# Nanobody substitutions against a CsbD-like protein

A tyrosine at the end of a helix, with both its ring and its backbone within reach, marked the site on the target, a CsbD-like domain-containing protein from Sandaracinus amylolyticus. All structures and binding outcomes here were predicted computationally, and none was measured.

Target sequence: MTWDDIAARWRQLKGQVKTEFGKLDDDTFDAIGGDRERLVAALEEKYGYPKEHAVQRVDSWVSRLDLRSRPASATATT

Starting nanobody: QVQLQESGGGLVQTGGSLRLSCKASGRAFEDFAMAWSRQAPGKQREFVASIILFDDRTYYSGSVKGRFTVSRDNAKETVYLQMNDLKPEDSAVYYCAADESYIDPENIDAYEYWGRGTQVTVSS

A model of the two together, with the target as the first chain:
């Protein structure tokens, strides 16, 4: 998924975001609005991560979103 | 979600050594702060040691500093507690804990995931 895709689907992704980043409250979720840099900043604040680690954690999550949005039957057929 | 399994407990003589292991499974290992705590009968759980897996920052309680060392093996997704110069007052159930936040690494109450514990008994 691109970050444009994530931003467009942000409210639909709330369950997955809260599962992945359980320390984010609803106000923080709303303020992020699907913006990558705001999610990175939220991890720095709520998790105490150095920026490098926050970036790695966000990028890892986006990579796993591609795997989750592709059930065993694959999204390549779209 | 994370599951934690401690091992390596047992009976050891005063002055002896023991190494505890905590295997983590479920999520990316290096995201965690991991801690050891202990609880003796009739006492509250107390912080023993912790490590931030991203950058290896370590923290120790005053009662174990200089005798215990926390370390890790990323390939095995395992944290260790090397316990040297053991004393009868070190006898307790030792618990492994993990949390995704680095904010309060010495506060046992901040840790979300807990193992079942392993008994350490130090004889006279």
């Amino acid at each position: 998924m691109t970050w444009d895709d994530i931003a467009a689907r942000w409210r639909q992704l709330k369950g997955q975001v809260k599962t992945e980043f359980g320390k984010l409250d609803d106000d923080t979720f709303d303020a992020i609005g699907g913006d990558r840099e705001r999610l990175v900043a939220a991890l720095e604040e709520k998790y105490g991560y150095p920026k490098e680690h926050a970036v790695q954690r966000v990028d890892s999550w986006v990579s796993r979103l591609d795997l989750r949005s592709r059930p065993a039957s694959a999204t390549a057929t779209t | 979600q994370v599951q934690l399994q401690e091992s390596g407990g047992g009976l050891v003589q005063t002055g002896g050594s023991l190494r505890l292991s905590c295997k983590a499974s479920g999520r990316a290992f290096e995201d965690f702060a991991m801690a050891w705590s202990r609880q003796a009968p009739g006492k509250q759980r107390e912080f023993v040691a912790s490590i931030i897996l991203f950058d290896d920052r370590t923290y120790y309680s005053g009662s174990v500093k200089g005798r215990f060392t926390v370390s890790r093996d990323n390939a095995k997704e395992t944290v260790y507690l090397q316990m040297n110069d053991l004393k009868p007052e070190d006898s307790a159930v030792y618990y492994c804990a993990a949390d995704e936040s680095y904010i309060d690494p010495e506060n046992i109450d901040a840790y979300e995931y807990w193992g079942r514990g392993t008994q350490v008994t130090v004889s006279s």

Numbering runs sequentially along each chain, not by an antibody scheme. The binder's CDR3 loop lay against that tyrosine, target Tyr47, while CDR1 and CDR2 met target His53. Each candidate was built from and compared with the best design so far, called the template.

## 1. Positions 102 and 103

The first candidate had isoleucine in place of Tyr102 and lysine in place of Ile103. Tyr102 had hydrogen-bonded to target Tyr47 and His53 and lain along Gly48 to Pro50, while Ile103 had touched target Lys46 to Gly48. The predicted verdict was an improved binder, which became the template. Ile102 kept the backbone bond to Tyr47 but left Pro50 and His53. Lys103 added a possibly helpful hydrogen bond to the backbone of target Glu45.

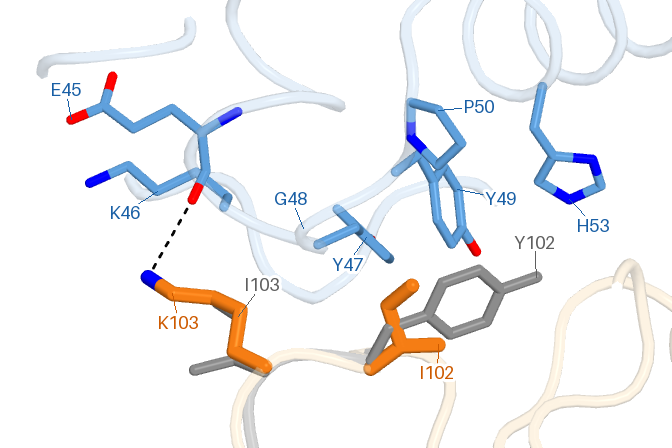
Isoleucine in place of Tyr102 and lysine in place of Ile103, with old side chains gray, new ones orange, and target residues including Glu45 and Tyr47 blue. These views use one predicted model apiece and draw its polar contacts as dashes; the description keeps to bonds found in a majority of the models.

## 2. Positions 101 and 102

Tyrosine went in place of Ser101, which touched target Lys23, and phenylalanine in place of Ile102, which lay along target Tyr47 to Tyr49. The predicted effect on binding was strongly unfavorable. No reliable complex emerged to explain it.

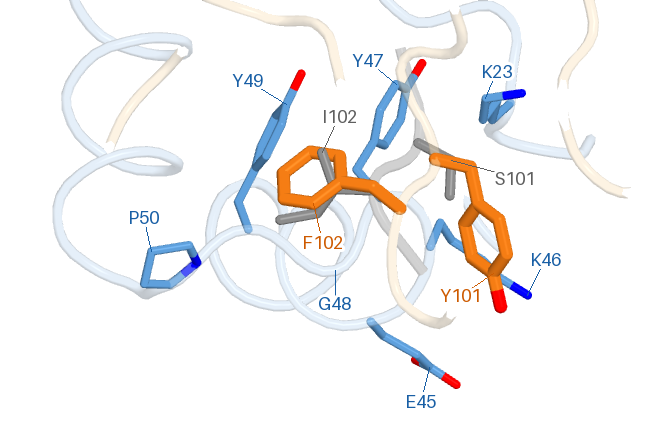
Binder Tyr101 and Phe102 with target Lys23, Tyr47 and Tyr49.

## 3. Positions 100 and 101

Tryptophan went in place of Glu100, and isoleucine in place of Ser101 beside target Lys23. Glu100 had contacted target Tyr47 and Tyr49 and formed a salt bridge with Arg57. The model suggested far lower affinity. It could not place the binder with confidence, perhaps because of the lost charge or added bulk.

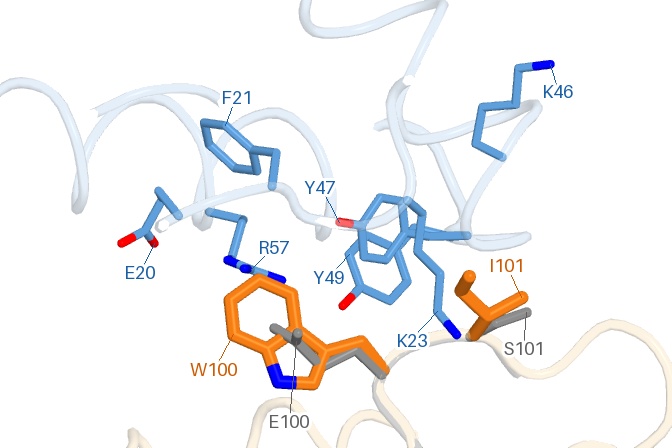
Binder Trp100 and Ile101 laid onto the template's pose, with target Lys23 and Arg57.

## 4. Positions 31 and 56

Asparagine went in place of Asp31, which bonded to target Tyr49, His53 and Arg57, and glycine in place of Asp56, which had no consistent contact. Modeling suggested that the binder gained affinity, and both substitutions were kept. Asn31 preserved the hydrogen bonds and rested against Arg57 without the salt bridge. These contacts did not explain the gain.

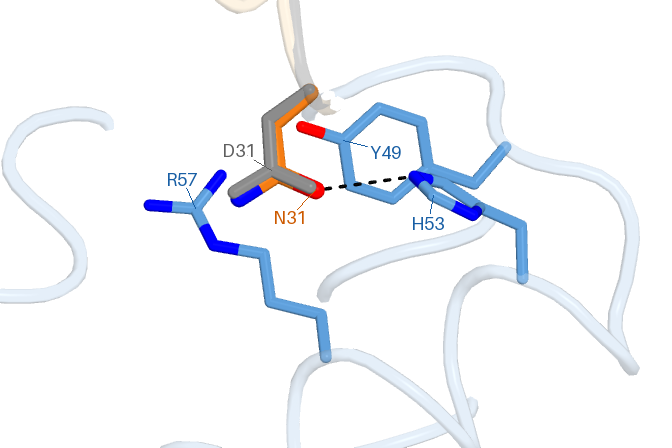
Asparagine in place of Asp31, with target Tyr49, His53 and Arg57.

## 5. Positions 31 and 102

This candidate had leucine in place of Asn31, which bonded to target Tyr49 and His53, and tyrosine in place of Ile102 beside target Gly48. The computed verdict was a severely impaired binder. Tyr102 reached His53 again but left Gly48. Leu31 lost the asparagine's hydrogen bonds, plausibly part of the cost.

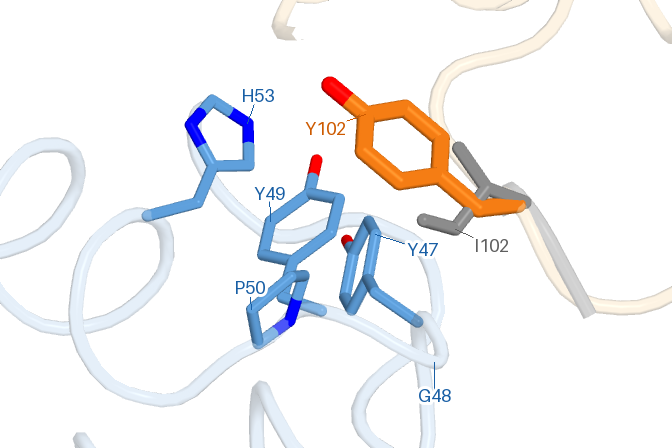
Tyrosine in place of Ile102, with target Tyr49 and His53.

## 6. Position 100

Glutamine in place of Glu100, the salt-bridge partner of target Arg57, was the only substitution. Its predicted effect was unfavorable. Gln100 still contacted target Tyr47 and Tyr49 but offered Arg57 only a hydrogen bond. Because the two side chains are similar in shape, the negative charge probably mattered.

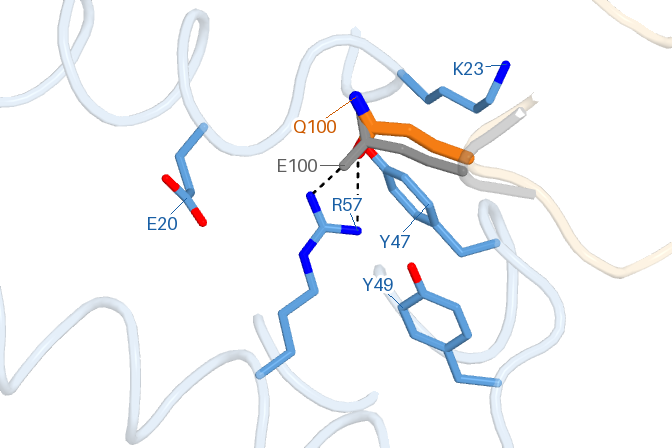
Glutamine in place of Glu100, with target Tyr47 and Arg57.

## 7. Positions 31 and 99

Glutamate went in place of Asn31 beside target His53, and glycine in place of Asp99, which formed a salt bridge with target Lys23. The model suggested much lower affinity. The binder's placement was uncertain, though glycine could not have preserved that bridge.

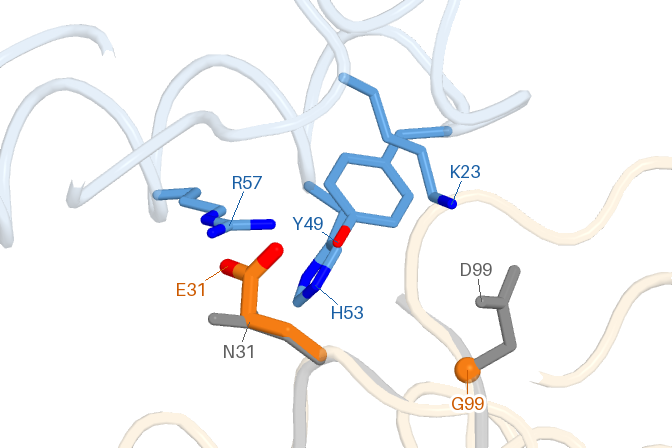
Binder Glu31 and Gly99 laid onto the template's pose, with target Lys23 and His53.

## 8. Positions 27 and 100

Asparagine went in place of Arg27, then against target Arg64, and tryptophan in place of Glu100, paired with target Arg57. Modeling suggested a large loss of affinity. Asn27 made no lasting contact. Trp100 lay against target Tyr47 and Arg57, apparently a poor exchange for a charge pair.

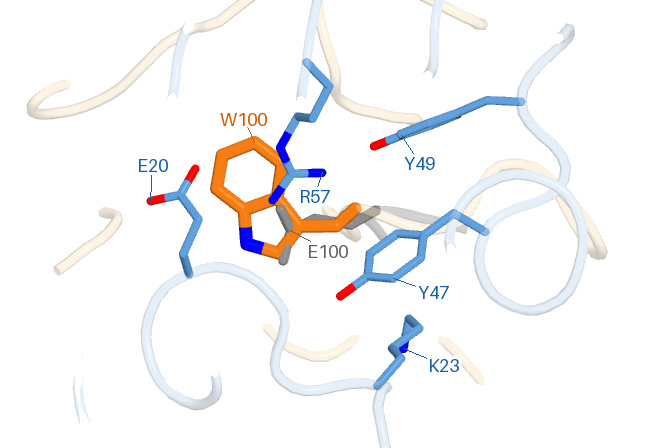
Tryptophan in place of Glu100, with target Tyr47 and Arg57.

## 9. Positions 27 and 100

Aspartate in place of Arg27 and tyrosine in place of Glu100 altered the same neighbors of target Arg64 and Arg57. The predicted verdict was an impaired binder. Asp27 did not engage, and binder Asn31 lost its bond to target Tyr49. Tyr100 kept target Tyr47 and Tyr49 but not Arg57, again implicating the salt bridge.

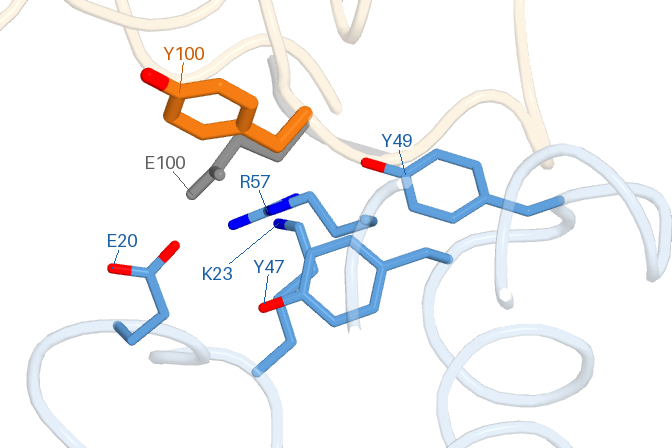
Tyrosine in place of Glu100, with target Tyr49 and Arg57.

## 10. Positions 54 and 100

Tyrosine went in place of Phe54, which rested on target Pro50 and His53, and isoleucine in place of Glu100, opposite target Arg57. The computed effect was highly unfavorable. No dependable pose was found, although the result fit the earlier removals of the glutamate.

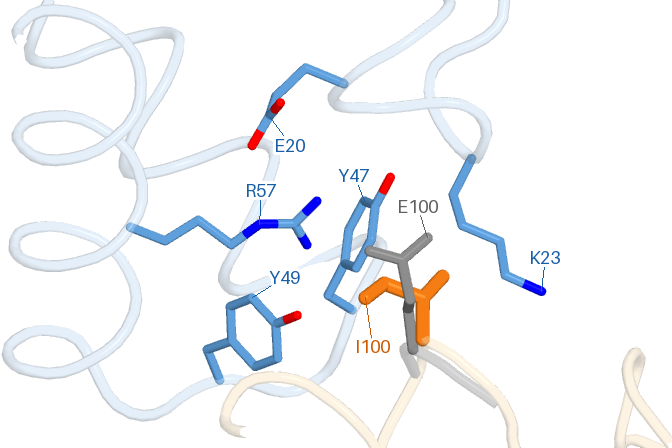
Isoleucine in place of Glu100, with target Tyr47 and Arg57.

## 11. Positions 54 and 99

This candidate carried leucine in place of Phe54, against target Pro50 and His53, and asparagine in place of Asp99, paired with target Lys23. The model put affinity far below the template's. Leu54 kept the same neighbors, Asn99 hydrogen-bonded to Lys23, and binder Glu112 took up a salt bridge with that lysine. Losing the ring, the aspartate's charge or both may have been responsible.

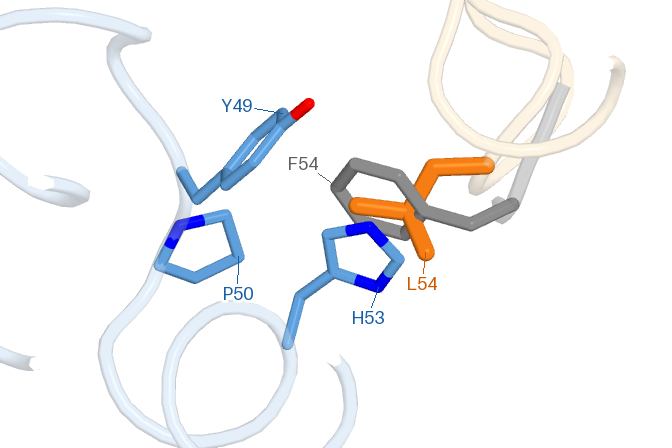
Leucine in place of Phe54, with target Pro50 and His53.

## 12. Positions 54 and 102

Leucine in place of Phe54, beside target Pro50, was combined with glycine in place of Ile102, beside target Gly48 and Tyr49. Modeling suggested that the binder lost much affinity. Its position was unresolved, but glycine may have removed packing and loosened CDR3.

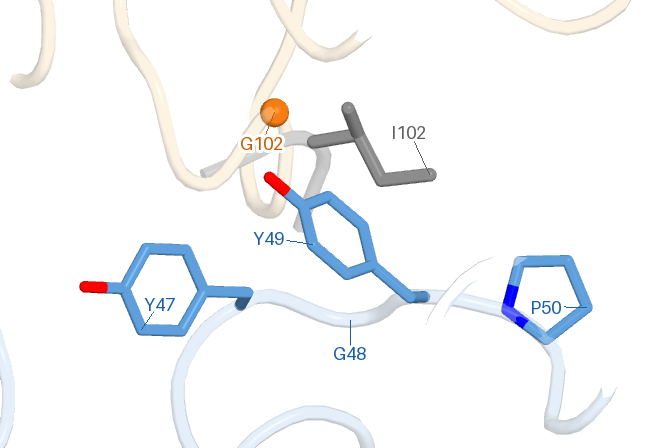
Glycine in place of Ile102, laid onto the template's pose, with target Tyr47 to Pro50.

## 13. Positions 27 and 101

Proline went in place of Arg27, near target Arg64, and arginine in place of Ser101, which touched target Lys23 and Tyr47. The computed verdict was an impaired binder. Pro27 had no stable contact. Arg101 brought positive charge near Lys23, a possible repulsion, although binder Glu112 gained a salt bridge there.

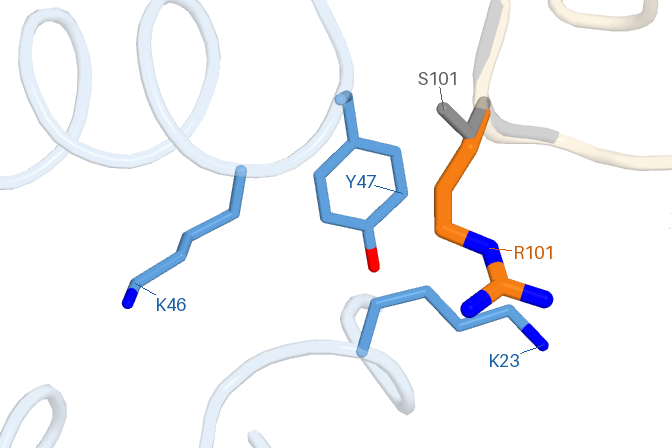
Arginine in place of Ser101, with target Lys23 and Tyr47.

## 14. Position 31

The sole substitution was glutamine in place of Asn31, which hydrogen-bonded to target Tyr49 and His53. The predicted effect was unfavorable. Gln31 retained only the contact with target Arg57, suggesting that an extra methylene spoiled the hydrogen-bond geometry.

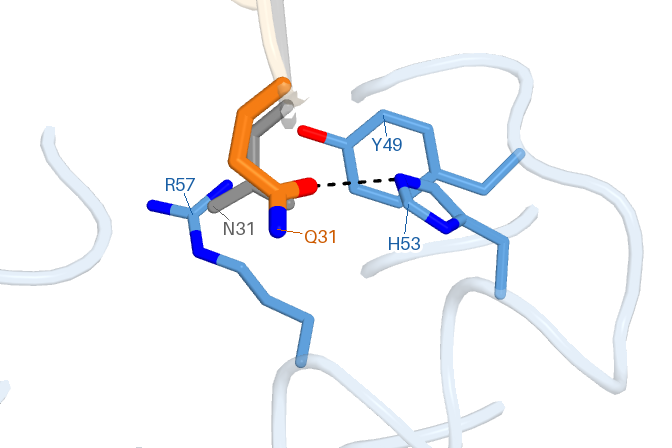
Glutamine in place of Asn31, with target Tyr49, His53 and Arg57.

## 15. Positions 102 and 104

Valine went in place of Ile102, along target Tyr47 to Tyr49, and asparagine in place of Asp104, which lacked a regular partner. The model suggested higher affinity, and this candidate became the template. Val102 kept the isoleucine's contacts, Asn104 stayed unengaged, and binder Phe54 now reached target Tyr49. A closer fit or the removed charge could have helped.

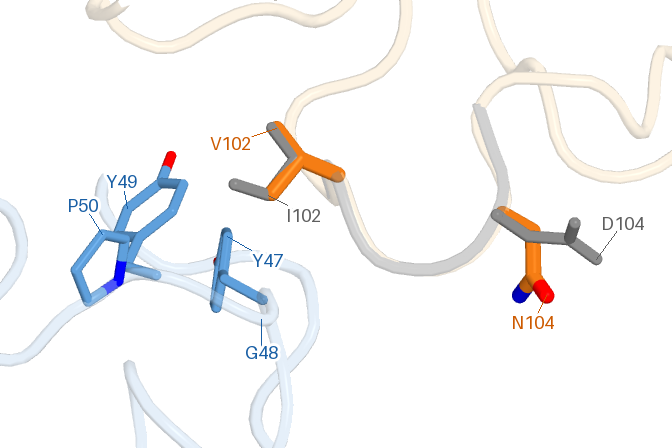
Binder Val102 and Asn104 with target Tyr47 to Pro50.

## 16. Positions 31 and 99

Leucine went in place of Asn31, bonded to target Tyr49 and His53, and threonine in place of Asp99, paired with target Lys23. Modeling suggested a steep loss of affinity. No trustworthy pose remained, possibly because two polar anchors were altered together.

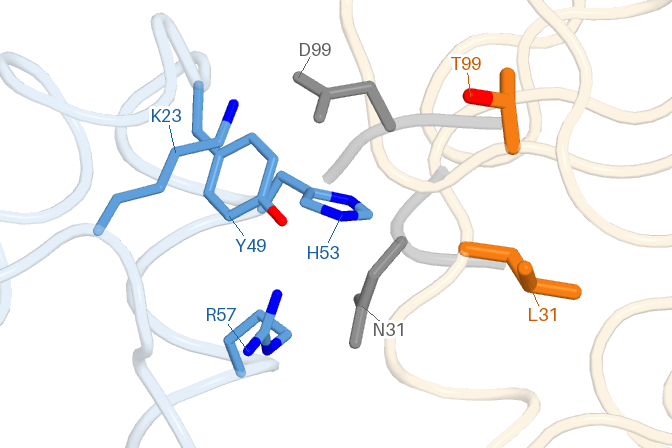
Binder Leu31 and Thr99 with target Lys23 and His53.

## 17. Positions 27 and 31

Proline went in place of Arg27, which in this template bonded to target Thr19 and Glu20, and tyrosine in place of Asn31 beside target His53. The predicted verdict was a greatly impaired binder. Pro27 disengaged, Tyr31 merely leaned on target Tyr49 and Arg57, and binder Phe54 left target Tyr49 and Pro50. The disturbance thus seemed to spread beyond CDR1.

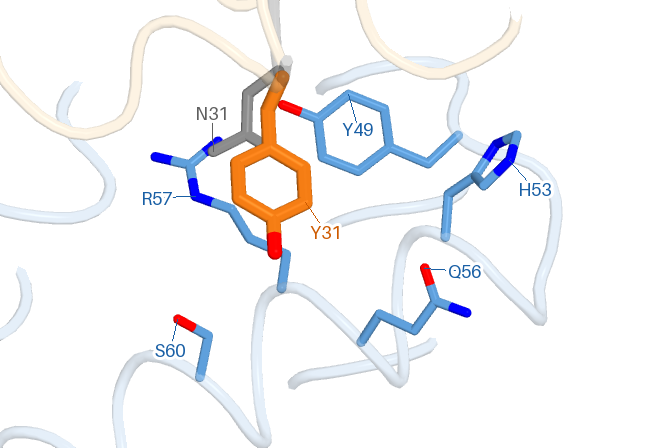
Tyrosine in place of Asn31, with target Tyr49, His53 and Arg57.

## 18. Position 28

This candidate had proline in place of Ala28, which made no persistent target contact. The predicted effect was favorable, and the substitution was kept. Pro28 made none either, so contacts did not explain the gain. Proline restricts the backbone and may have steadied CDR1.

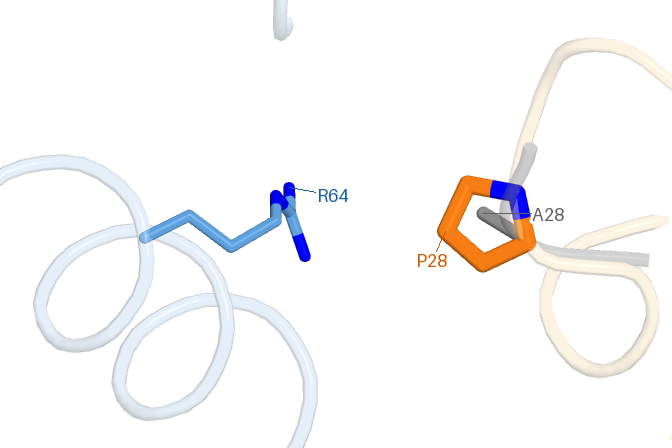
Proline in place of Ala28, with target Arg64.

## 19. Positions 31 and 112

Glycine went in place of Asn31, bonded to target Tyr49 and His53, and aspartate in place of Glu112, which grazed target Lys23. The model suggested far lower affinity. Asp112 formed a salt bridge with Lys23, but Gly31 only brushed Tyr49 and His53, and binder Glu30 approached the like-charged target Glu20. The lost hydrogen bonds probably contributed.

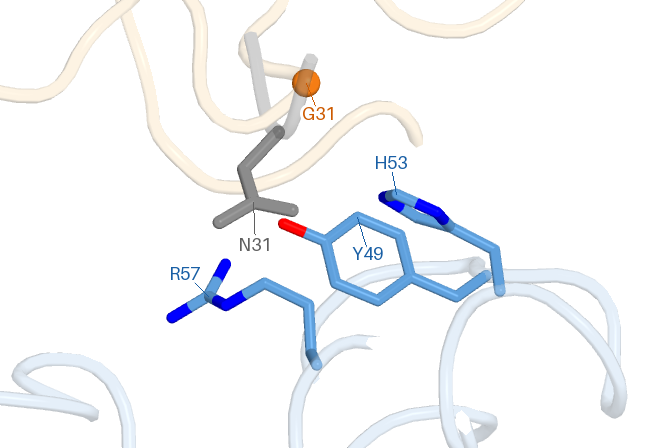
Glycine in place of Asn31, with target Tyr49, His53 and Arg57.

## The final design and the target's preferences

Candidate 18 was the best overall, with a confidently modeled interface and far better predicted binding than the start. It differed from the starting nanobody by Pro28, Asn31, Gly56, Val102, Lys103 and Asn104.

Final sequence: QVQLQESGGGLVQTGGSLRLSCKASGRPFENFAMAWSRQAPGKQREFVASIILFDGRTYYSGSVKGRFTVSRDNAKETVYLQMNDLKPEDSAVYYCAADESVKNPENIDAYEYWGRGTQVTVSS

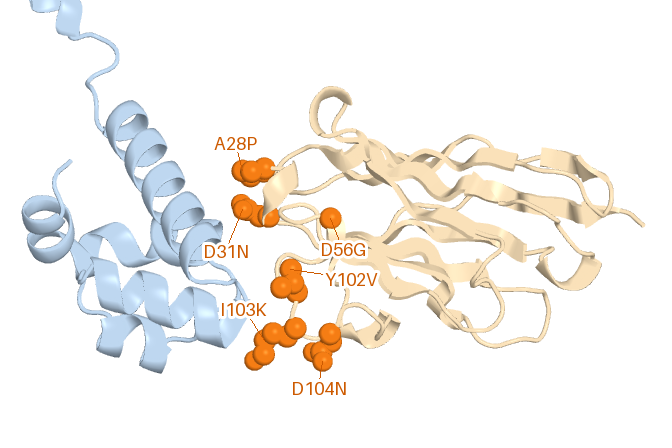
The final complex, with the target pale blue, the binder pale orange and the substituted side chains as orange spheres.

The predictions favored polar side chains of particular charge and length around target Tyr49, His53 and Arg57. Single substitutions gave the clearest evidence: binder position 100 preferred a negative glutamate opposite Arg57, and position 31 a short asparagine that hydrogen-bonded to His53.

Other preferences rested on paired substitutions and were less certain. Binder position 102 suited a compact, branched hydrophobic residue, its backbone bonded to target Tyr47, with Lys103 reaching the backbone of target Glu45. The favored binder also kept Phe54 against target Tyr49, Pro50 and His53, and an acidic Asp99 and small Ser101 beside target Lys23. Outside the contacts, proline at position 28 helped on its own.

The predictions argued against removing the binder's charge at 99 or 100, enlarging 101, replacing Phe54, putting an aromatic residue or glycine at 102, and putting a longer side chain, a hydrophobic one or glycine at 31.